# Minibinder substitutions against a Chloroflexota glycosyl transferase

Our target was a glycosyl transferase from Chloroflexota, possibly a single domain of it.

Target sequence: MFLSIIIPAYNESSILENSLIKIQDFLYEKDFQYEIIIINDGSTDNTLEIANLLASKNINIKVINITHKGKGAAVKKGILSSNAKWSFLCDADLSMPIDELDKFLHEIKQDPSIDIIIANRSHLKSHVYKEPKIRHNLGILFNIFVKFLLLKNFNDTQCGFKLFNNLTTSKIFKQQKINGFSFDVEILFLSSKLKQNIKEIPIEWYYNSSSSVKFSNGSKAFLEIILILIFRILRKYKYN

Starting binder: DDDDDDDDDDDDEEREEYKELMEEFKSLFQEAMKLGEEVKEKYKNGEHDEDDEDVSENTIKLIMAALVFAFFVFMAQ

This is the structural model for those sequences.
């Protein structure tokens, strides 16, 4: 098994089927073994029913249902359930077109020593389409906060498209304590403390207004950043 | 006005999502406050991490101030 596509889903019933069609079409012509792991984060709509139907039609699709805890909890479950060499974290809304995965695959072919590849929407060569100015500015503000407290070298930790070497990064996900949207910061913080090879790449990214990321999640994400710092001070992490 | 009945399921779903988010925030905030007090005790007793040489009494004050600020932002919602 070469690649696991990890798709956390919470109330994504309106978009999940179309996204999976695009992902399957992209992967159909690939010459490597893959799986798609959909983690239903305790959705209140019919997301789970749609996911199960998709899995009934394709043996490569697996569905894991968990009690609602947040995106970070869903991602952790998916990554630790992977049977592949590489795991690709992929948002259900495909704000990055799935064709951009070829950029990630190219990078690991050029440099197999990479541990993590992250998409960076703020990269000089990235193209971001239709993002509302308020949401864009909040993302910049959040990143400034993250840089001030934890991760000085990253400009976009929150993009939901990342590639992980399962052999070298599973020990980080085993230590993951953040269940919400700031789990990305936690994982990259631990990876950086372990001096892992993290690469940022430019991407094309499209804002999807049907995604249900709400402003009130920013308050929770802010608290989670403070918690990561507290866990560091209390020696709750191992990065030896 | 009869069209409002078709929107009732959407309104209930949004209210439940908001209610769930509020409970998640309250739980997270209570944990952060508890652990923040633990940080204060660790520094009071001189039990600090060597790798955190930048961590000072001012850092702890900043953490506690940030928690209070997060609470006020949450209450404003």
């Amino acid at each position: 098994m070469f690649l696991s596509i990890i798709i956390p889903a919470y109330n994504e019933s309106s978009i999940l089927e179309n996204s999976l069609i695009k992902i399957q079409d992209f992967l159909y012509e690939k010459d490597f073994q893959y799986e798609i792991i959909i983690i239903n984060d305790g959705s209140t709509d019919n997301t789970l029913e749609i996911a199960n139907l998709l899995a009934s039609k394709n043996i490569n699709i697996k569905v894991i249902n968990i009690t609602h805890k947040g995106k970070g909890a869903a991602v952790k479950k998916g990554i630790l359930s992977s049977n592949a060499k590489w795991s690709f974290l992929c948002d259900a809304d495909l704000s990055m077109p799935i064709d951009e995965l070829d950029k990630f695959l190219h990078e690991i072919k050029q440099d197999p020593s990479i541990d993590i590849i992250i998409a960076n929407r703020s990269h000089l060569k990235s193209h971001v389409y239709k993002e509302p100015k308020i949401r864009h500015n909040l993302g910049i503000l959040f990143n400034i906060f993250v840089k001030f407290l934890l991760l000085k070298n990253f400009n976009d930790t929150q993009c939901g498209f990342k590639l992980f070497n399962n052999l070298t990064t599973s020990k980080i996900f085993k230590q993951q304590k953040i269940n919400g949207f700031s789990f990305d910061v936690e994982i990259l913080f631990l990876s950086s403390k372990l001096k892992q090879n993290i690469k940022e790449i430019p991407i094309e990214w499209y804002y999807n207004s049907s995604s249900s990321v709400k402003f009130s999640n920013g308050s929770k994400a802010f608290l989670e950043i403070i918690l990561i710092l507290i866990f560091r001070i209390l020696r709750k992490y191992k990065y030896n | 006005d009869d069209d409002d009945d078709d929107d009732d399921d959407d309104d209930d779903e949004e209210r439940e999502e908001y209610k769930e988010l509020m409970e998640e925030f309250k739980s997270l905030f209570q944990e952060a406050m508890k652990l923040g007090e633990e940080v204060k005790e660790k520094y009071k007793n001189g039990e600090h991490d060597e790798d955190d040489e930048d961590v000072s009494e001012n850092t702890i004050k900043l953490i506690m101030a940030a928690l209070v600020f997060a609470f006020f932002v949450f209450m404003a919602q």

Nothing was tested at the bench; every structure and every effect on binding came from a model's predictions.

## 1. L28F

Predicted binding after L28F was worse than that of the starting binder, our first working design. In the binder's first helix, L28 had rested against target K220, L223, E224 and L227. With phenylalanine there, the model found no reliable pose, perhaps because the rigid ring needed too much room.

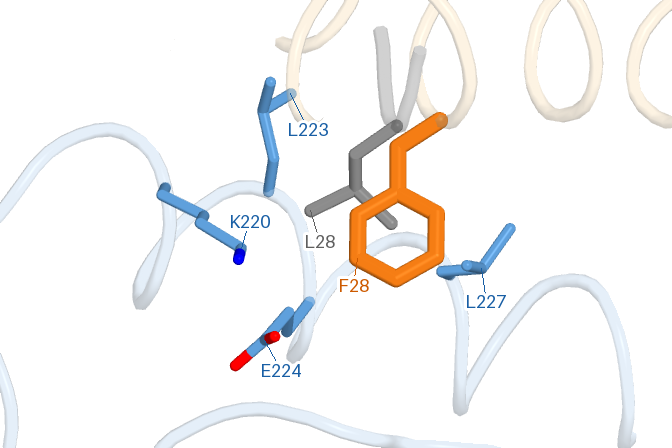
L28F beside target K220, L223, E224 and L227, with the old side chain gray, the new one orange and target residues blue. Throughout, dashed lines are the polar contacts of just the one model drawn; the text counts only contacts that most of the models share.

## 2. L28E and H48F

The L28E/H48F mutant was predicted to be a far stronger binder, and became the working design. E28 kept only part of leucine's footprint, touching target K220 and lying near the like-charged E224. In the binder's loop, H48 had lacked a steady partner, whereas F48 met target I233, a plausible hydrophobic gain. Binder D52 also replaced D49 in a salt bridge to target R235. We cannot credit either substitution alone.

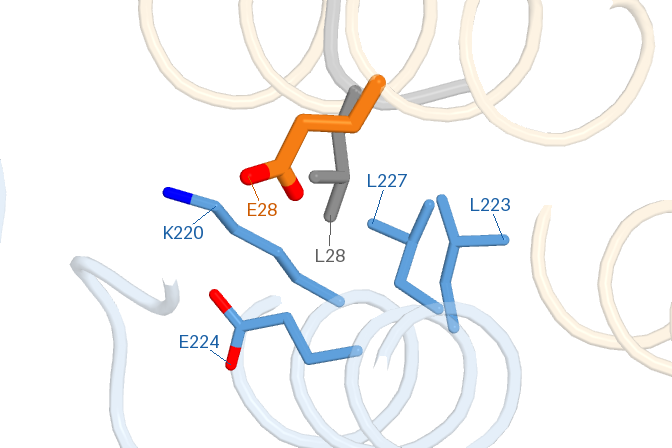
L28E with target K220, L223, E224 and L227.

## 3. E17K and A32R

With E17K and A32R, the binder was expected to bind far less readily. Binder E17 had formed a salt bridge with target K214, and A32 had sat against target L227. The mutant had no dependable pose, so we can only speculate: lysine may have repelled K214, or arginine may have crowded a hydrophobic spot.

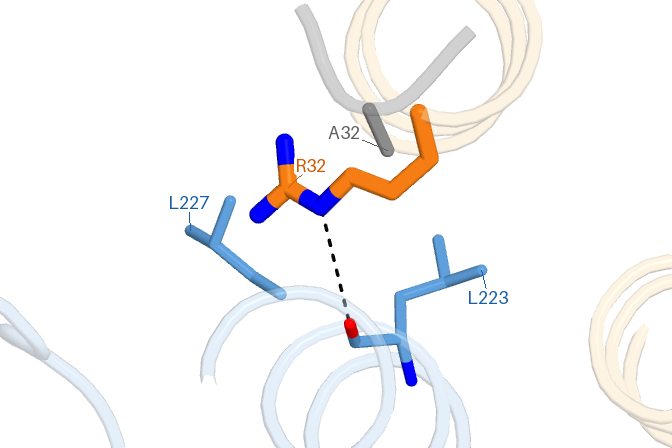
A32R with target L223 and L227.

## 4. E17A and D54E

As a result of E17A and D54E, predicted affinity was neither gained nor lost, so the working design stood. Alanine gave up the salt bridge to target K214. In the loop, E54 kept aspartate's bridge to target R232 but dropped the one to R235. Neither lost pairing seemed essential.

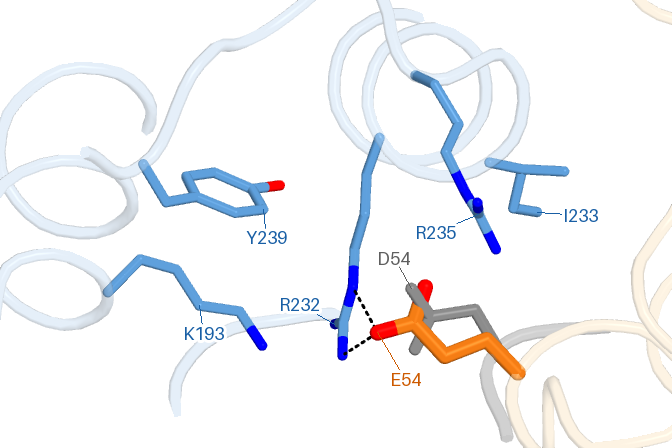
D54E with target K193, R232, I233, R235 and Y239.

## 5. E20I

Computed binding after E20I was better than that of the working design, and we carried it forward. E20, in the first helix, had by now no stable target contact, and isoleucine only grazed target Y10 and H68. Nearby, binder E14 gained a salt bridge to target K214 and E24 a hydrogen bond to H68, so the benefit may have been indirect.

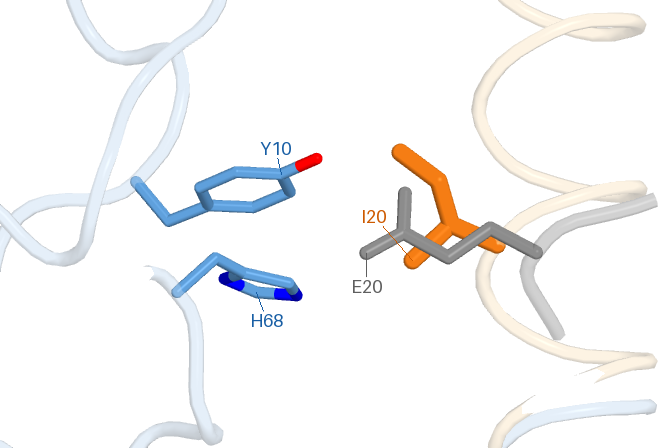
E20I with target Y10 and H68.

## 6. V73S

The V73S mutant was a stronger binder in the model and became the working design. In the second helix, valine had leaned on target F215, while serine just brushed S219. Binder F74 gained a backbone hydrogen bond with S219. Possibly the smaller side chain let this end of the helix settle more favorably.

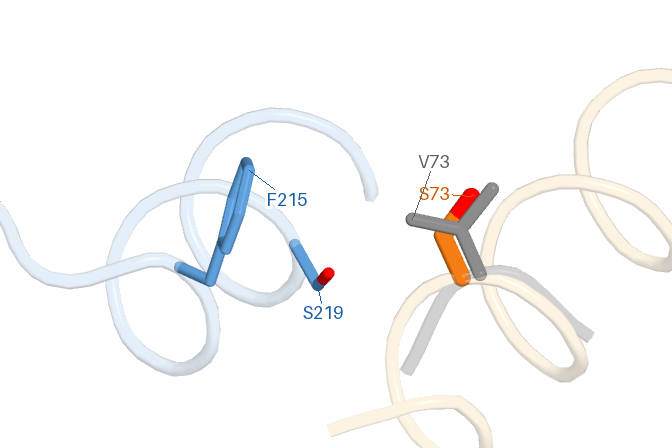
V73S with target F215 and S219.

## 7. I20V

With I20V, the binder was predicted to bind as before, and isoleucine stayed. It had lightly touched target Y10, T44 and H68; the shorter valine reached only H68. Those glancing contacts apparently mattered little.

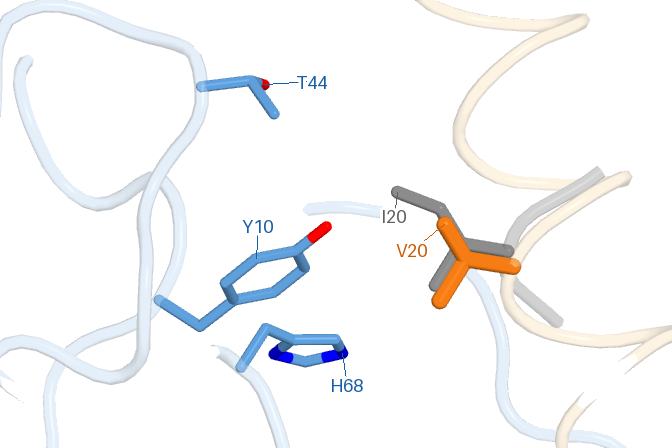
I20V with target Y10, T44 and H68.

## 8. E24Y and S73Q

E24Y and S73Q together cost predicted affinity. Binder E24 had hydrogen-bonded to target H68 and lain against K220, but tyrosine merely skimmed H68. Q73 reached faintly toward target F215, S219 and F222, while binder A66 lost F222 and F74 lost its hydrogen bond to S219. Either larger side chain could have disturbed the fit.

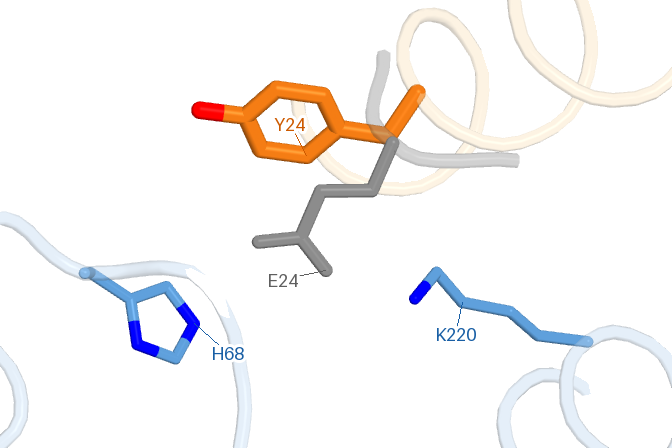
E24Y with target H68 and K220.

## 9. A66I

Modelled binding after A66I was worse than that of the working design. This alanine in the second helix had nestled against target F222 and I226. Isoleucine kept I226 but traded F222 for F145, and binder Q77 lost its hydrogen bond to target S219. Hydrophobicity alone was not enough here: the extra bulk probably nudged the helix aside.

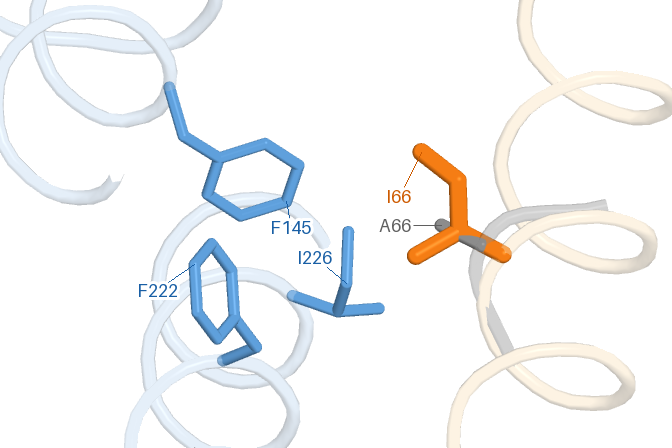
A66I with target F145, F222 and I226.

## 10. E24P and L62S

The E24P/L62S mutant was a far weaker binder by prediction. Proline lost E24's contacts with target H68 and K220, and neither L62 nor S62 held a steady target contact. Again, binder A66 lost F222 and F74 lost its bond to S219. Proline disrupts helical hydrogen bonding, making it a natural suspect, though serine may also have destabilized the second helix.

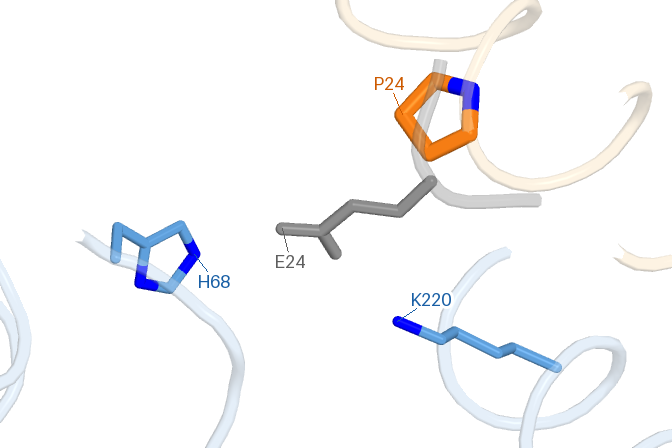
E24P with target H68 and K220.

## 11. E28V

Carrying E28V, the binder was expected to bind about as readily as before, so glutamate remained. E28 had a salt bridge to target K220, but also lay near E224. Valine gave up both the attraction and the repulsion, and touched K220 and L223 instead. Position 28 therefore did not seem to require a charge.

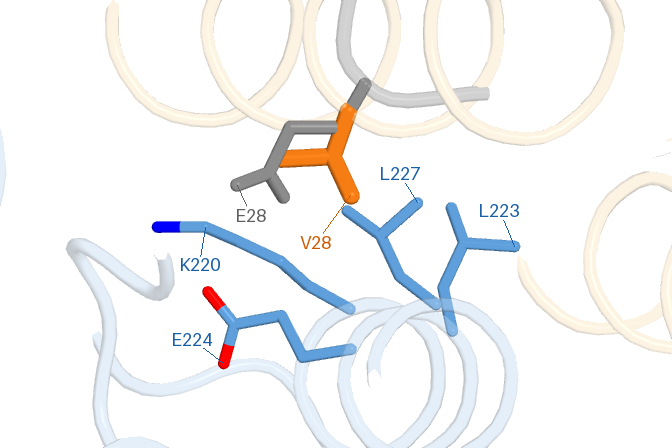
E28V with target K220, L223, E224 and L227.

## 12. E17D and A32V

As a result of E17D and A32V, computed affinity fell. Position 17 stayed marginal, its faint contacts shifting from target Y10, N11 and K214 to N11 and T44. V32 added target L223 to alanine's L227, but binder L35 lost L234 and A66 lost F222. Valine may have wedged the surfaces apart, though this pair cannot establish that.

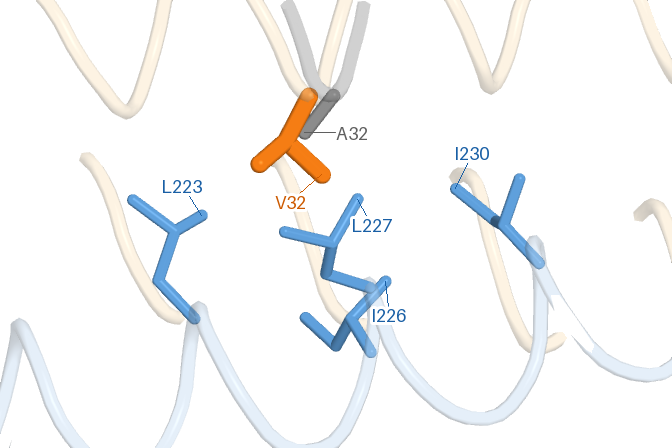
A32V with target L223, I226, L227 and I230.

## 13. E17W and A70M

Predicted binding after E17W and A70M was far worse than that of the working design. Tryptophan pressed against target Y10 and K214, which glutamate had only grazed. In the second helix, methionine extended A70's contact with target F222 to L223 and I226. Yet the hydrogen bonds from binder E24 to H68 and F74 to S219 vanished, as did A66's contact with F222. The added bulk seemingly displaced more useful interactions.

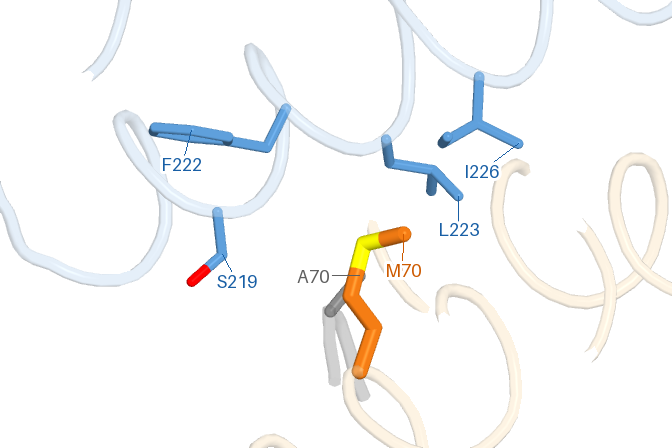
A70M with target S219, F222, L223 and I226.

## 14. E16R and F74M

The E16R/F74M mutant was predicted to be a stronger binder and became the working design. In the first helix, R16 just reached target T44, where glutamate had no lasting contact. M74 lacked F74's backbone hydrogen bond but lay against both target S216 and S219. Binder A66 gained target F145, and F69 gained N137. Flexible methionine may have seated the second helix better, but its share cannot be separated from arginine's.

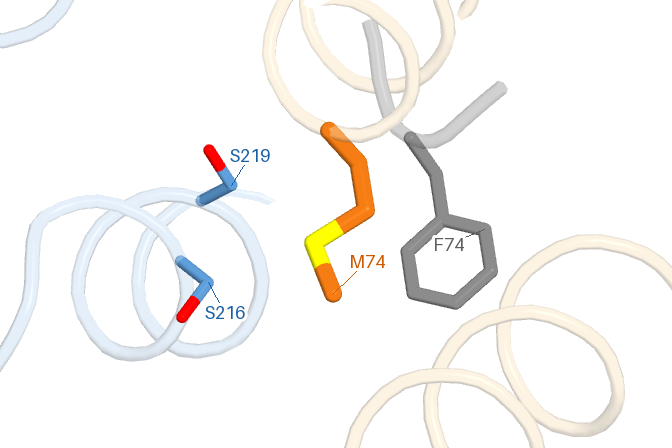
F74M with target S216 and S219.

## 15. G36V and E57A

With G36V and E57A, modelled binding was much as before, and neither was kept. In the first helix, valine firmed up glycine's slight contact with target I230, while position 57 remained without a target partner. Binder E38 gained a salt bridge to target K236, E53 replaced D54 at R232, and F69 lost N137. These shifts may have cancelled out.

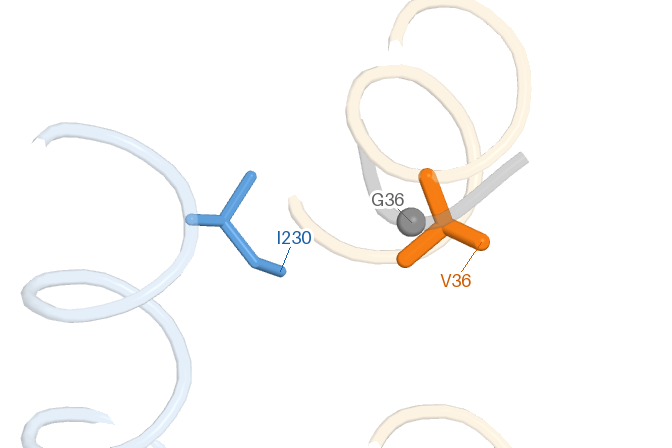
G36V with target I230.

## 16. D49G

D49G left predicted affinity essentially unchanged and was not adopted. This loop aspartate had only brushed target R235, and glycine had no steady contact, so there was probably little to lose.

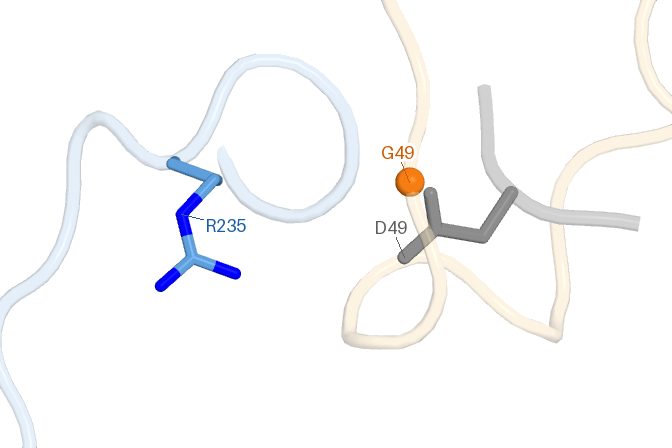
D49G with target R235.

## 17. K19R

Expected binding after K19R was on par with that of the working design, which we kept. Neither residue at this first-helix position engaged the target, consistent with a neutral exchange of positive side chains.

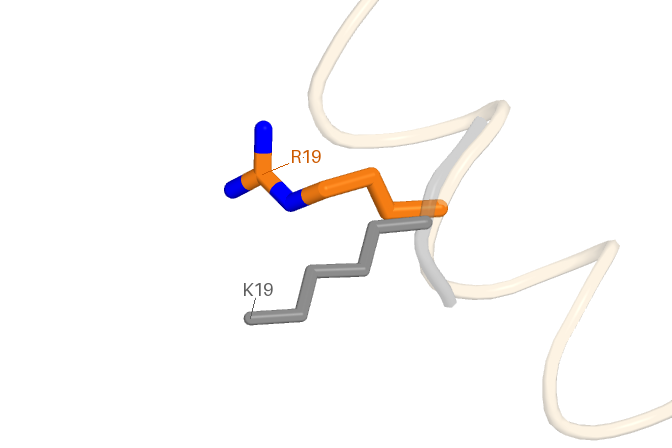
K19R, with no target residue close enough to be drawn.

## What the predictions favored

The best design was mutant 14, carrying E16R, E20I, L28E, H48F, V73S and F74M. It had a confidently modelled interface and was predicted to bind far better than the starting binder.

Final binder: DDDDDDDDDDDDEERREYKILMEEFKSEFQEAMKLGEEVKEKYKNGEFDEDDEDVSENTIKLIMAALVFAFFSMMAQ

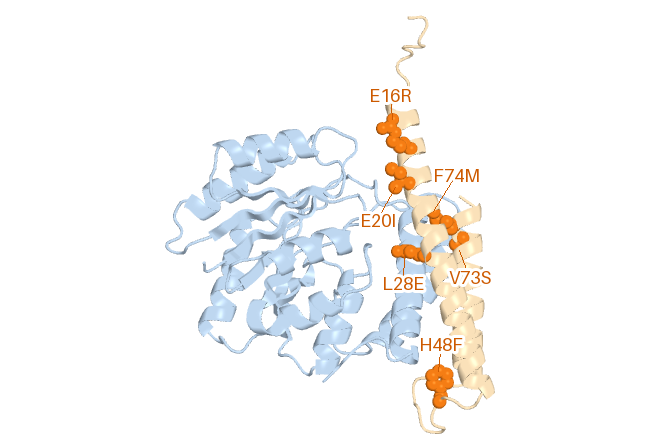
The final complex, with the target pale blue, the binder pale orange and side chains that differ from the start as orange spheres.

The predictions favored a hydrophobic face along the target's helical stretch from F222 to L234. Binder F25, F29, L35, V39, F48, V55, I63 and L67 supplied it, while L62 and F69 reached the neighboring surface between target N137 and F145. Within that face, alanine was favored at binder positions 32, 66 and 70, although only 66 was tested alone.

Around the edges, the favored design placed acidic side chains against target bases: E14 at K214, E28 at K220, D52 at R235 and D54 at R232. Valine served equally at 28. Binder E17 hydrogen-bonded to target Y10 and N11, E24 to H68, and Q77 to S219. The model also preferred isoleucine or valine at 20, a small serine at 73 and, alongside R16, methionine at 74.

It disfavored phenylalanine at 28, isoleucine at 66, and the paired substitutions that enlarged 32 or 70 or replaced E24 with tyrosine or proline. Against this target, keeping both helices well seated appeared to matter more than adding bulk to reach further.